Side-chain swaps in a minibinder against Nocardia NIPSNAP

The target is NIPSNAP from Nocardia, possibly a single domain of it.

Target sequence: MTTTVTVIDEIAVPRERVEEWSRRWRSDYLPGAGDRGMRVIRQCRGFTSADTVTLLIQWELPGIYEFYRMRAAAGADDGVSRFWQWTDSLAVARSRRVLEEVR

Starting binder sequence: MLEVRVKYDKYYGEYMFLIKENGRKYVVILDEIRGYVVIYDKDTDELKLYRASEELREKVFRLLLRRAGISKIFRILR

Predicted structure:
């Protein structure tokens, strides 16, 4: 039986770059991620930080097969690589965790 | 003709090979964390997932770097 896969992005960006990053993410990354099978479950933003804002994005995919198909499609798309390279040029830190649901 | 481009993604612990062979496109993922070899046929949108030991993944890695054709990769994963 297929177990749901959860992907969690945490991106720490300078406060002054949050709106720019969010705009580029929404326009340049999000549609393609949806086409690759990633569905946004939750978005959170830090609101107590002075200089750095942490953005959290929780994604879901139906199972491990769809996860690897997404990985393969993302790897073959230079636009995906360029988006994350751009993110790395301005982000303080980022991480991505891949989790499967436990019963 | 066979074209191979290799990428490593530290966030996933995976090597990814972008392969173009006689006009056909494949992606091979070597997932060192979860212990899989993944072969994606971009032209048919078919994906095959193989559990593979570290030794077998290393063999696949070496064959891809030496530009072995995709059929040989399938053969050793049978």
């Amino acid at each position: 039986m297929t177990t749901t896969v959860t992907v969690i992005d945490e991106i720490a960006v300078p406060r002054e770059r949050v709106e720019e990053w969010s705009r580029r993410w929404r326009s340049d990354y999000l549609p393609g991620a949806g086409d690759r099978g990633m569905r946004v479950i939750r978005q959170c933003r830090g609101f107590t930080s002075a200089d750095t804002v942490t953005l959290l994005i929780q994604w879901e995919l139906p199972g491990i097969y769809e996860f690897y198909r997404m990985r393969a499609a993302a790897g073959a798309d230079d636009g995906v690589s360029r988006f994350w390279q751009w993110t790395d040029s301005l982000a303080v830190a980022r991480s991505r965790r891949v989790l499967e649901e436990v019963r | 003709m066979l074209e191979v481009r290799v990428k490593y993604d530290k966030y996933y612990g995976e090597y990814m090979f972008l392969i173009k062979e006689n006009g056909r496109k494949y992606v091979v993922i070597l997932d060192e964390i979860r212990g899989y070899v993944v072969i994606y046929d971009k032209d048919t949108d078919e994906l095959k997932l193989y559990r593979a030991s570290e030794e077998l993944r290393e063999k696949v890695f070496r064959l891809l770097l030496r530009r072995a054709g995709i059929s040989k990769i399938f053969r050793i994963l049978r």

None of these binders has been made or assayed; all structures and effects on binding are computed predictions.

1. The first swap, Y36H on binder strand 4, ranks far better than the starting design. Binder Tyr36 only rests against target Tyr68, whereas the smaller His36 keeps that contact and adds a hydrogen bond to it. Binder Ile29 now reaches Tyr68 too, and binder Leu49 and Tyr11 meet target Ile64 and Arg96, respectively. The closer fit around Tyr68 probably outweighs the loss of a backbone hydrogen bond between binder Leu47 and target Tyr65. His36 is carried forward.

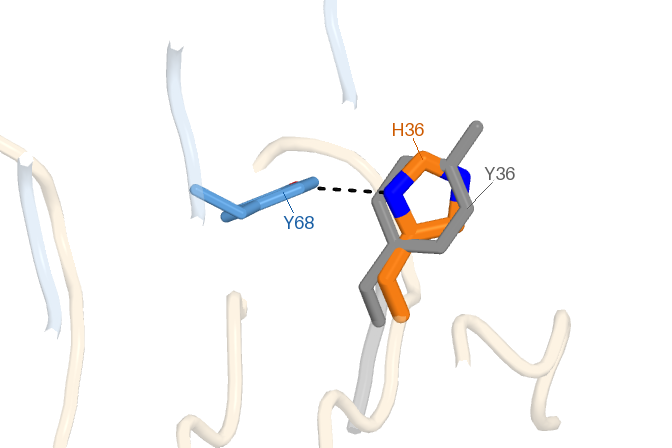
Y36H beside target Tyr68, with the old side chain in gray, the new one in orange and the target residue in blue. The close-ups each come from a single predicted structure, whose polar contacts are dashed; the text follows the consensus of the predictions, so the two can differ.

2. D45N, on strand 5, ranks about level with the best design so far. Binder Asp45 forms a salt bridge with target Arg69, while the neutral Asn45 hardly reaches it. The charge pair seems to contribute little, as is common where water competes for surface charges. Asp45 stays.

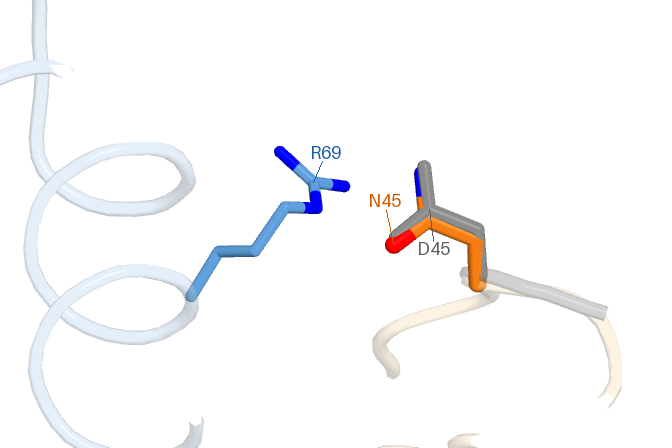
D45N shown with target Arg69.

3. Y12L, in the loop after strand 1, and E14Q, on strand 2, are together predicted to improve binding. Binder Leu12 still lies against target Arg71 and Arg96, but gives up the tyrosine's hydrogen bond to Arg96 and its contacts with Phe67 and Val98. At binder position 14, a salt bridge to Arg71 becomes a hydrogen bond. Elsewhere, binder Lys7 gains a salt bridge with target Asp78, and binder Tyr11 leaves target Ser95 and Arg96. These changes, mostly losses, do not readily explain the gain. Both swaps are kept.

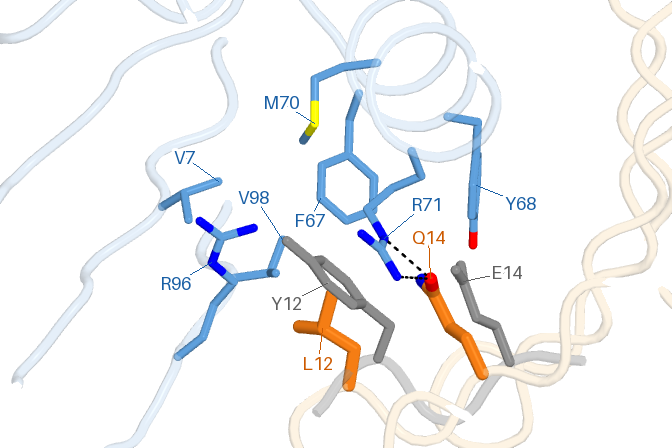
Y12L and E14Q among target residues including Phe67, Arg71, Arg96 and Val98.

4. With M16I on strand 2 and K42M in the loop after strand 4, the design ranks better. Binder Met16 spans target Arg71, Ala72 and Gly75, while the shorter Ile16 touches only Gly75. Binder Met42 settles against target Ala76, which the lysine merely grazes. A branched isoleucine suits a strand, and an uncharged methionine suits an alanine surface, so either swap could be responsible. Both join the best design so far.

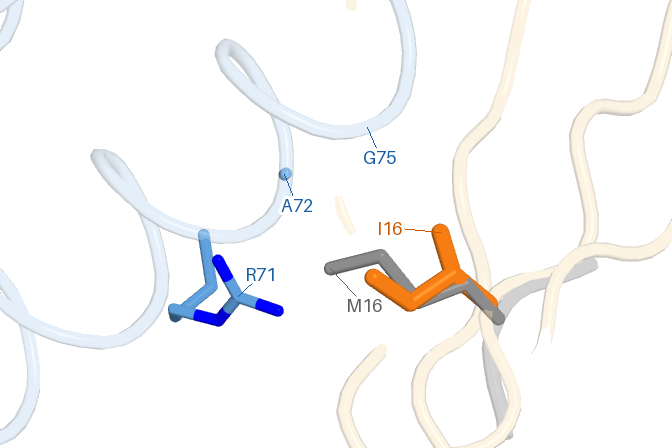
M16I next to target Arg71, Ala72 and Gly75.

5. This step combines L12W in the first loop with D31R on strand 3, and it ranks far worse. Binder Trp12 adds target Phe67 and Val98 to the leucine's contacts. Binder Arg31 still hydrogen-bonds to target Tyr68 but no longer sits against it as Asp31 does, and binder His36 loses both its hydrogen bond and its packing with that tyrosine. Disruption around Tyr68 is a plausible cause, though the two swaps are not separated here. Neither is kept.

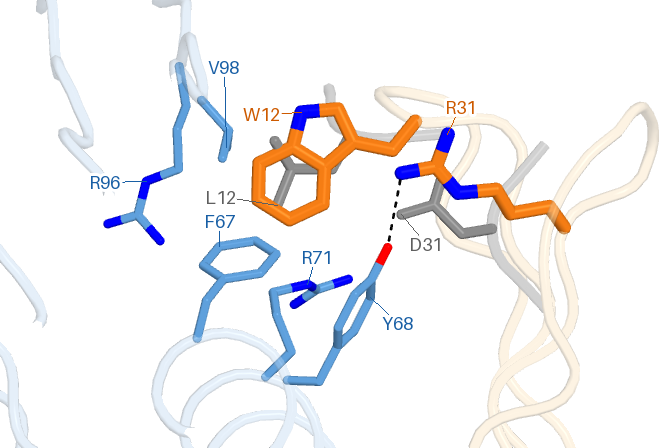
L12W and D31R with target Phe67, Tyr68, Arg71, Arg96 and Val98.

6. D31F on strand 3 and L47S on strand 5 are predicted to impair binding severely. The binder cannot be placed on the target reliably, so there are no new contacts to read. In the best design so far, Asp31 hydrogen-bonds to target Tyr68, and Leu47 fits among target Tyr65, Tyr68 and Arg69. A phenylalanine side chain cannot make that bond, and serine offers little nonpolar surface, so either or both may matter. The pair is dropped.

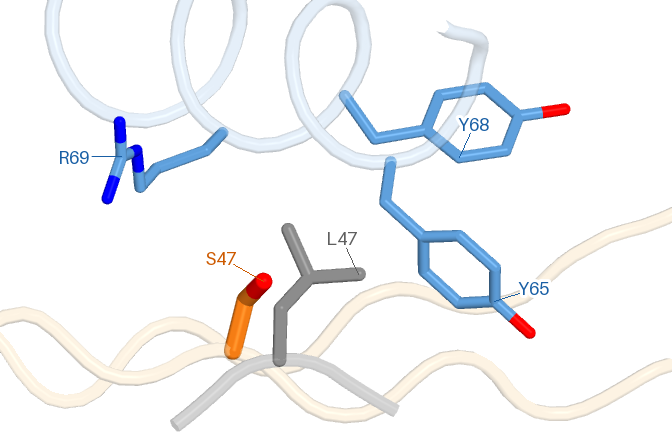
L47S alongside target Tyr65, Tyr68 and Arg69.

7. R66A and K72E, on the binder's first and second helices, leave the ranking essentially unchanged. Neither position has a lasting contact with the target before or after. The binder becomes less positive, apparently at sites where charge matters little to the interface. The swaps are not carried forward.

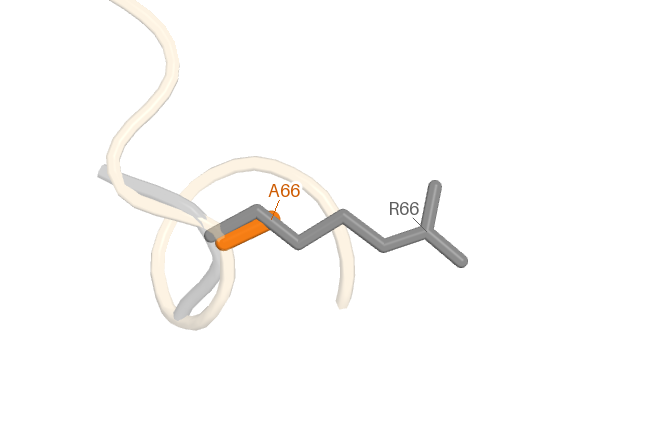
R66A on the binder, with no target residue near enough to draw.

8. Y11W in the first loop, paired with Y40D on strand 4, ranks about the same. Binder Trp11 trades the tyrosine's hydrogen bond with target Asp88 for one to the backbone of target Arg94, and spreads over Ser95 and Arg96. Binder Asp40 keeps target Ala72 but loses Arg69. Binder Met42 also leaves target Ala76, and binder Asp45 exchanges its salt bridge with Arg69 for a backbone hydrogen bond. The gains and losses may cancel, or all may be small. Tyr11 and Tyr40 remain.

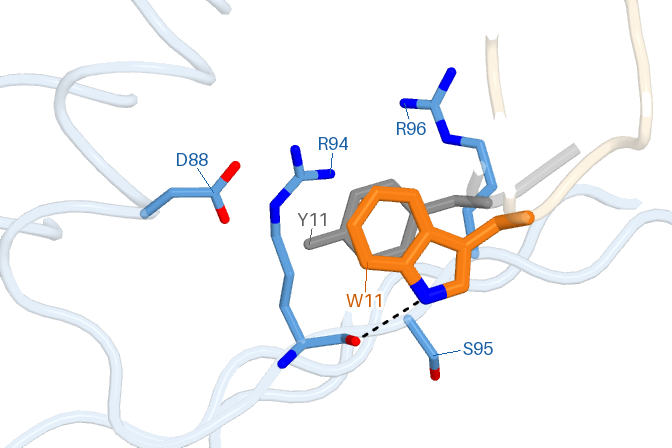
Y11W with target Asp88, Arg94, Ser95 and Arg96.

9. The loop swaps L12Y and R34K together rank worse. Binder Tyr12 recovers its original contacts, including the hydrogen bond to target Arg96. Binder Lys34 keeps the salt bridge with target Glu100, but lacks the arginine's contact with Ile64 and its hydrogen bond to the Val98 backbone. Binder Tyr11 also loses target Asp88, and binder Ile29 loses target Tyr68. The cost cannot be assigned to one swap, but both comparisons between leucine and tyrosine at position 12 favor the design with leucine. Leu12 and Arg34 stay.

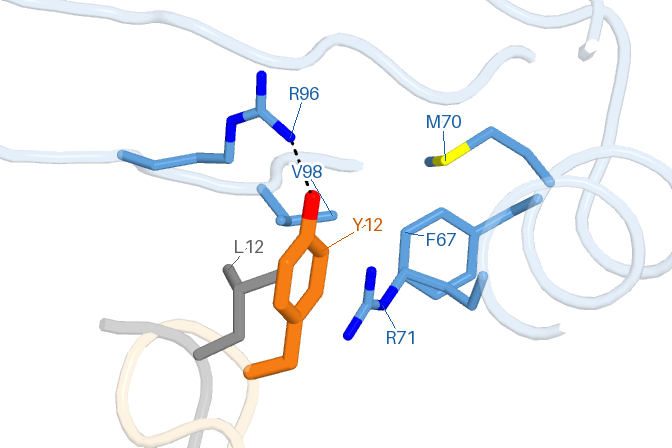
L12Y near target Phe67, Met70, Arg71, Arg96 and Val98.

10. On its own, D31M on strand 3 ranks far worse. Binder Met31 touches target Tyr68 without the aspartate's hydrogen bond, and binder Ile29 and His36 both lose hold of that tyrosine. His36 also disengages in step 5, where Arg31 does make a hydrogen bond. The likely requirement is therefore a short polar side chain that bonds to Tyr68 while leaving room for its neighbors. Asp31 is retained.

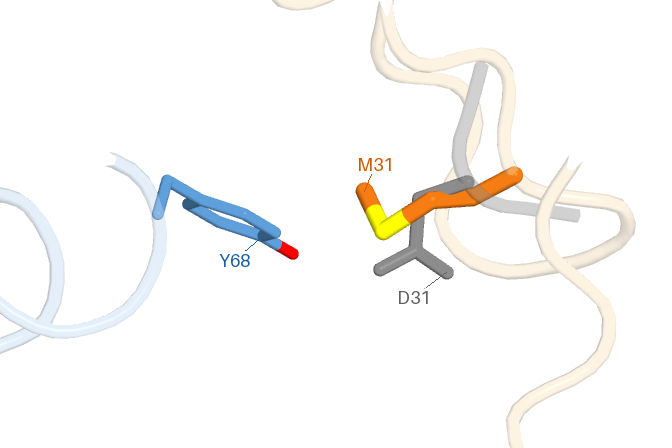
D31M beside target Tyr68.

11. L18K on strand 2 and R34P in the loop after strand 3 are predicted to impair binding greatly. Binder Lys18 stays on target Ala76 and gains a salt bridge with Asp78, but loses the leucine's contact with Gly75. Binder Pro34 gives up all of the arginine's contacts, and binder Ile29 slips off target Tyr68. Proline may distort the loop, or a charge may be poorly accommodated at position 18. Both swaps are discarded.

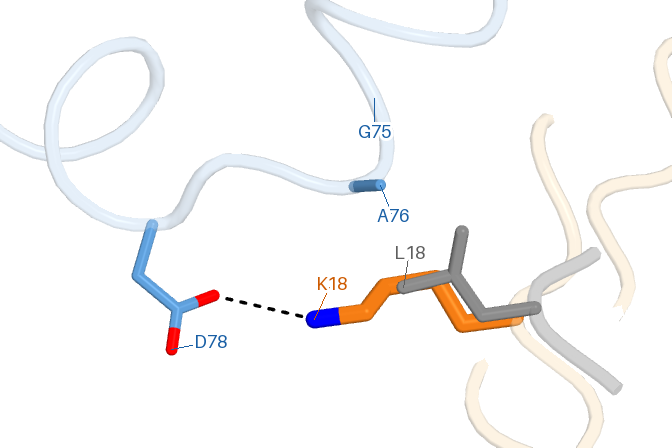
L18K with target Gly75, Ala76 and Asp78.

12. Y40F, on strand 4, makes no appreciable difference to the ranking. Binder Phe40 lies against target Arg69 and Ala72 just as Tyr40 does, which suggests that the ring supplies the contact and the hydroxyl is dispensable. The best design so far keeps Tyr40.

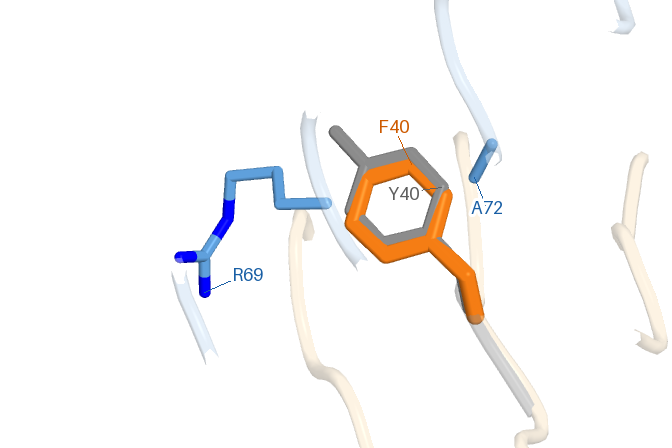
Y40F next to target Arg69 and Ala72.

13. Predicted binding holds about steady with R34M, in the loop after strand 3. Binder Met34 forfeits the salt bridge with target Glu100 and the hydrogen bond to the Val98 backbone, but keeps Ile64 and adds Phe67 and Tyr68. Nonpolar contact appears to compensate for the polar bonds. Losing those bonds is thus unlikely to be the whole explanation for steps 9 and 11. Arg34 stays.

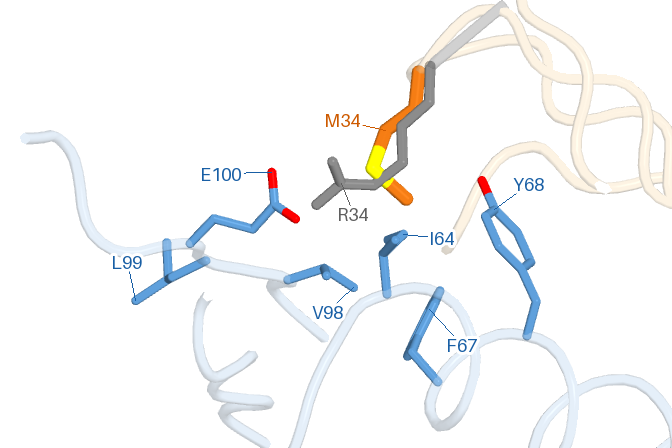
R34M among target Ile64, Phe67, Tyr68, Val98, Leu99 and Glu100.

14. R34M returns together with K48R on strand 5, and the design ranks on a par with the best so far. Binder Met34 again meets target Ile64, Phe67 and Tyr68, while neither lysine nor arginine at binder position 48 engages the target consistently. Set beside step 13, K48R looks neutral. Neither swap is adopted.

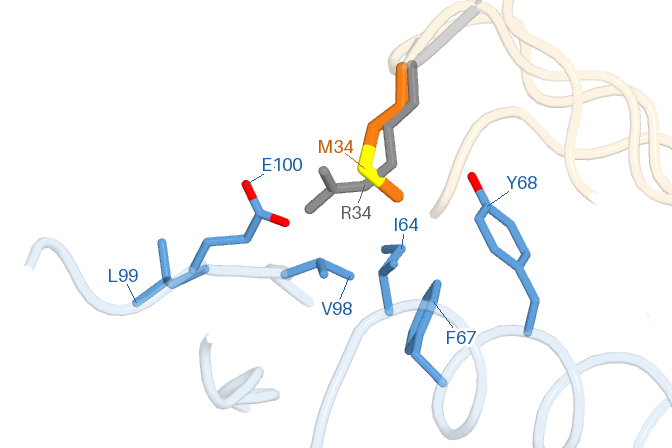
R34M with surrounding target residues, including Ile64, Phe67, Tyr68 and Glu100.

15. A design with D9L on strand 1 and V27I on strand 3 ranks far worse. Binder Asp9 forms a salt bridge with target Arg71, which Leu9 only brushes. Binder Ile27 touches target Ala72 as the valine does, while binder Tyr11, Leu18 and Tyr40 lose target Asp88, Gly75 and Arg69, respectively. Removing the remaining acidic partner of Arg71 is a plausible cause, but extra bulk at position 27 could also push the sheet away from the target helix. Asp9 and Val27 remain.

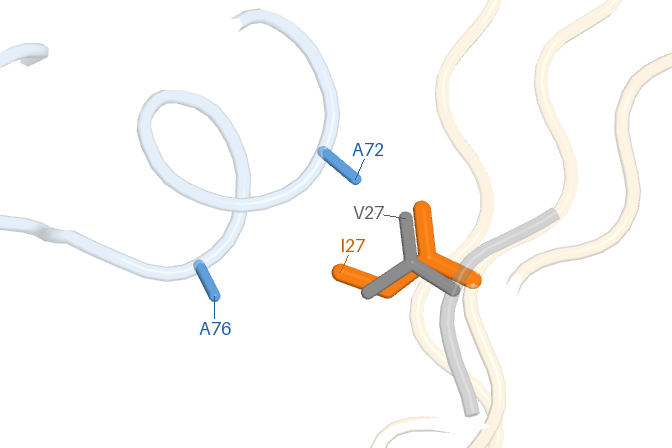
V27I alongside target Ala72 and Ala76.

16. I29W on strand 3 and V38A on strand 4 are predicted to impair binding sharply. Both positions keep their partners: target Tyr68, Arg71 and Ala72 for binder Trp29, and Tyr68 for binder Ala38. Binder Leu12 gains target Val98, and binder Gln14 bonds to Tyr68. However, binder Arg5 and Lys7 lose their salt bridges with target Asp78, and Lys7 loses its hydrogen bond to the target's Gly75 backbone. The altered side-chain sizes may tilt the sheet and lift strand 1. The pair is not kept.

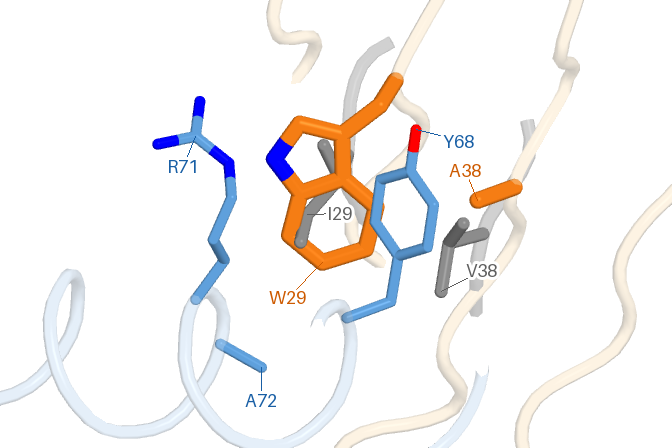
I29W and V38A with target Tyr68, Arg71 and Ala72.

17. D45H, on strand 5, ranks much the same as the best design so far. Binder His45 makes only glancing contact with target Arg69, and the salt bridge disappears. As with asparagine in step 2, its loss has no evident cost. Asp45 stays.

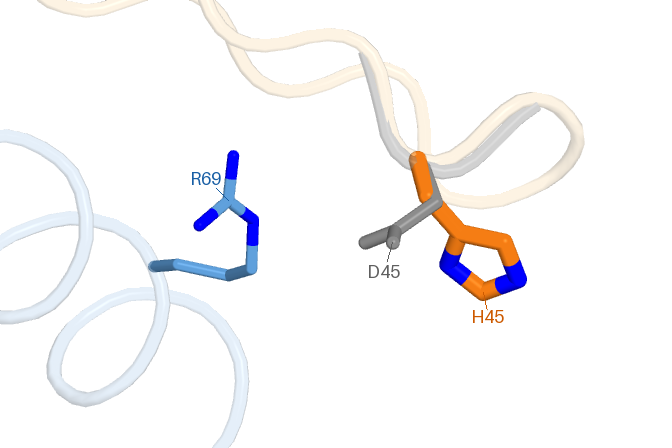
D45H beside target Arg69.

The best design overall comes from step 4 and carries Y12L, E14Q, M16I, Y36H and K42M. It ranks far better than the start, and its interface is predicted with confidence.

Final binder sequence: MLEVRVKYDKYLGQYIFLIKENGRKYVVILDEIRGHVVIYDMDTDELKLYRASEELREKVFRLLLRRAGISKIFRILR

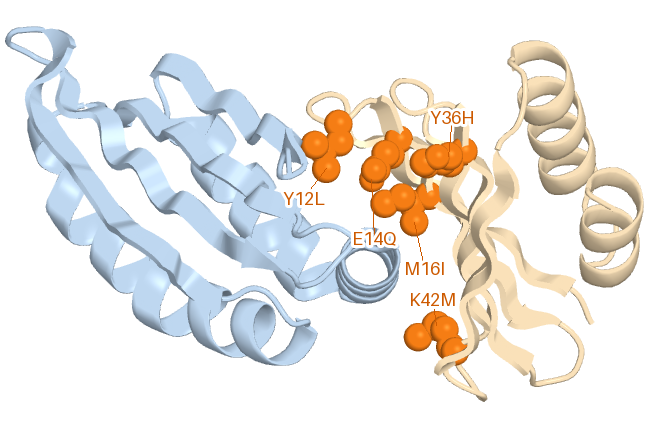
The final complex, with the target in pale blue, the binder in pale orange and side chains that differ from the start as orange spheres.

Against this target, the predictions favor a sheet laid across the helix bearing Tyr68, Arg71 and Ala72. The clearest preference, supported by single swaps, is for compact hydrogen-bonding partners around target Tyr68: binder Asp31 and His36. Binder Ile29, Val38, Leu47 and Leu49 complete that site with aliphatic side chains.

Paired swaps support the rest less firmly. The favored design meets target Arg71 with an acidic Asp9 and a polar Gln14, and target Asp78 with the basic Arg5 and Lys7. It covers the target's small Ala72, Gly75 and Ala76 with nonpolar Val27, Ile16, Leu18 and Met42, and leucine suffices at binder position 12. There is latitude elsewhere in the binder: position 34 accepts arginine or methionine, position 40 tyrosine or phenylalanine, and position 45 needs no charge.

The predictions argue most directly against a long or bulky residue at binder position 31. They also disfavor the combinations that put leucine at 9 with isoleucine at 27, tryptophan at 29 with alanine at 38, lysine at 18 with proline at 34 and, less strongly, tyrosine at 12 with lysine at 34. Extra contacts from a larger side chain appear to be worth little if the arrangement around target Tyr68, Arg71 or Asp78 is disturbed.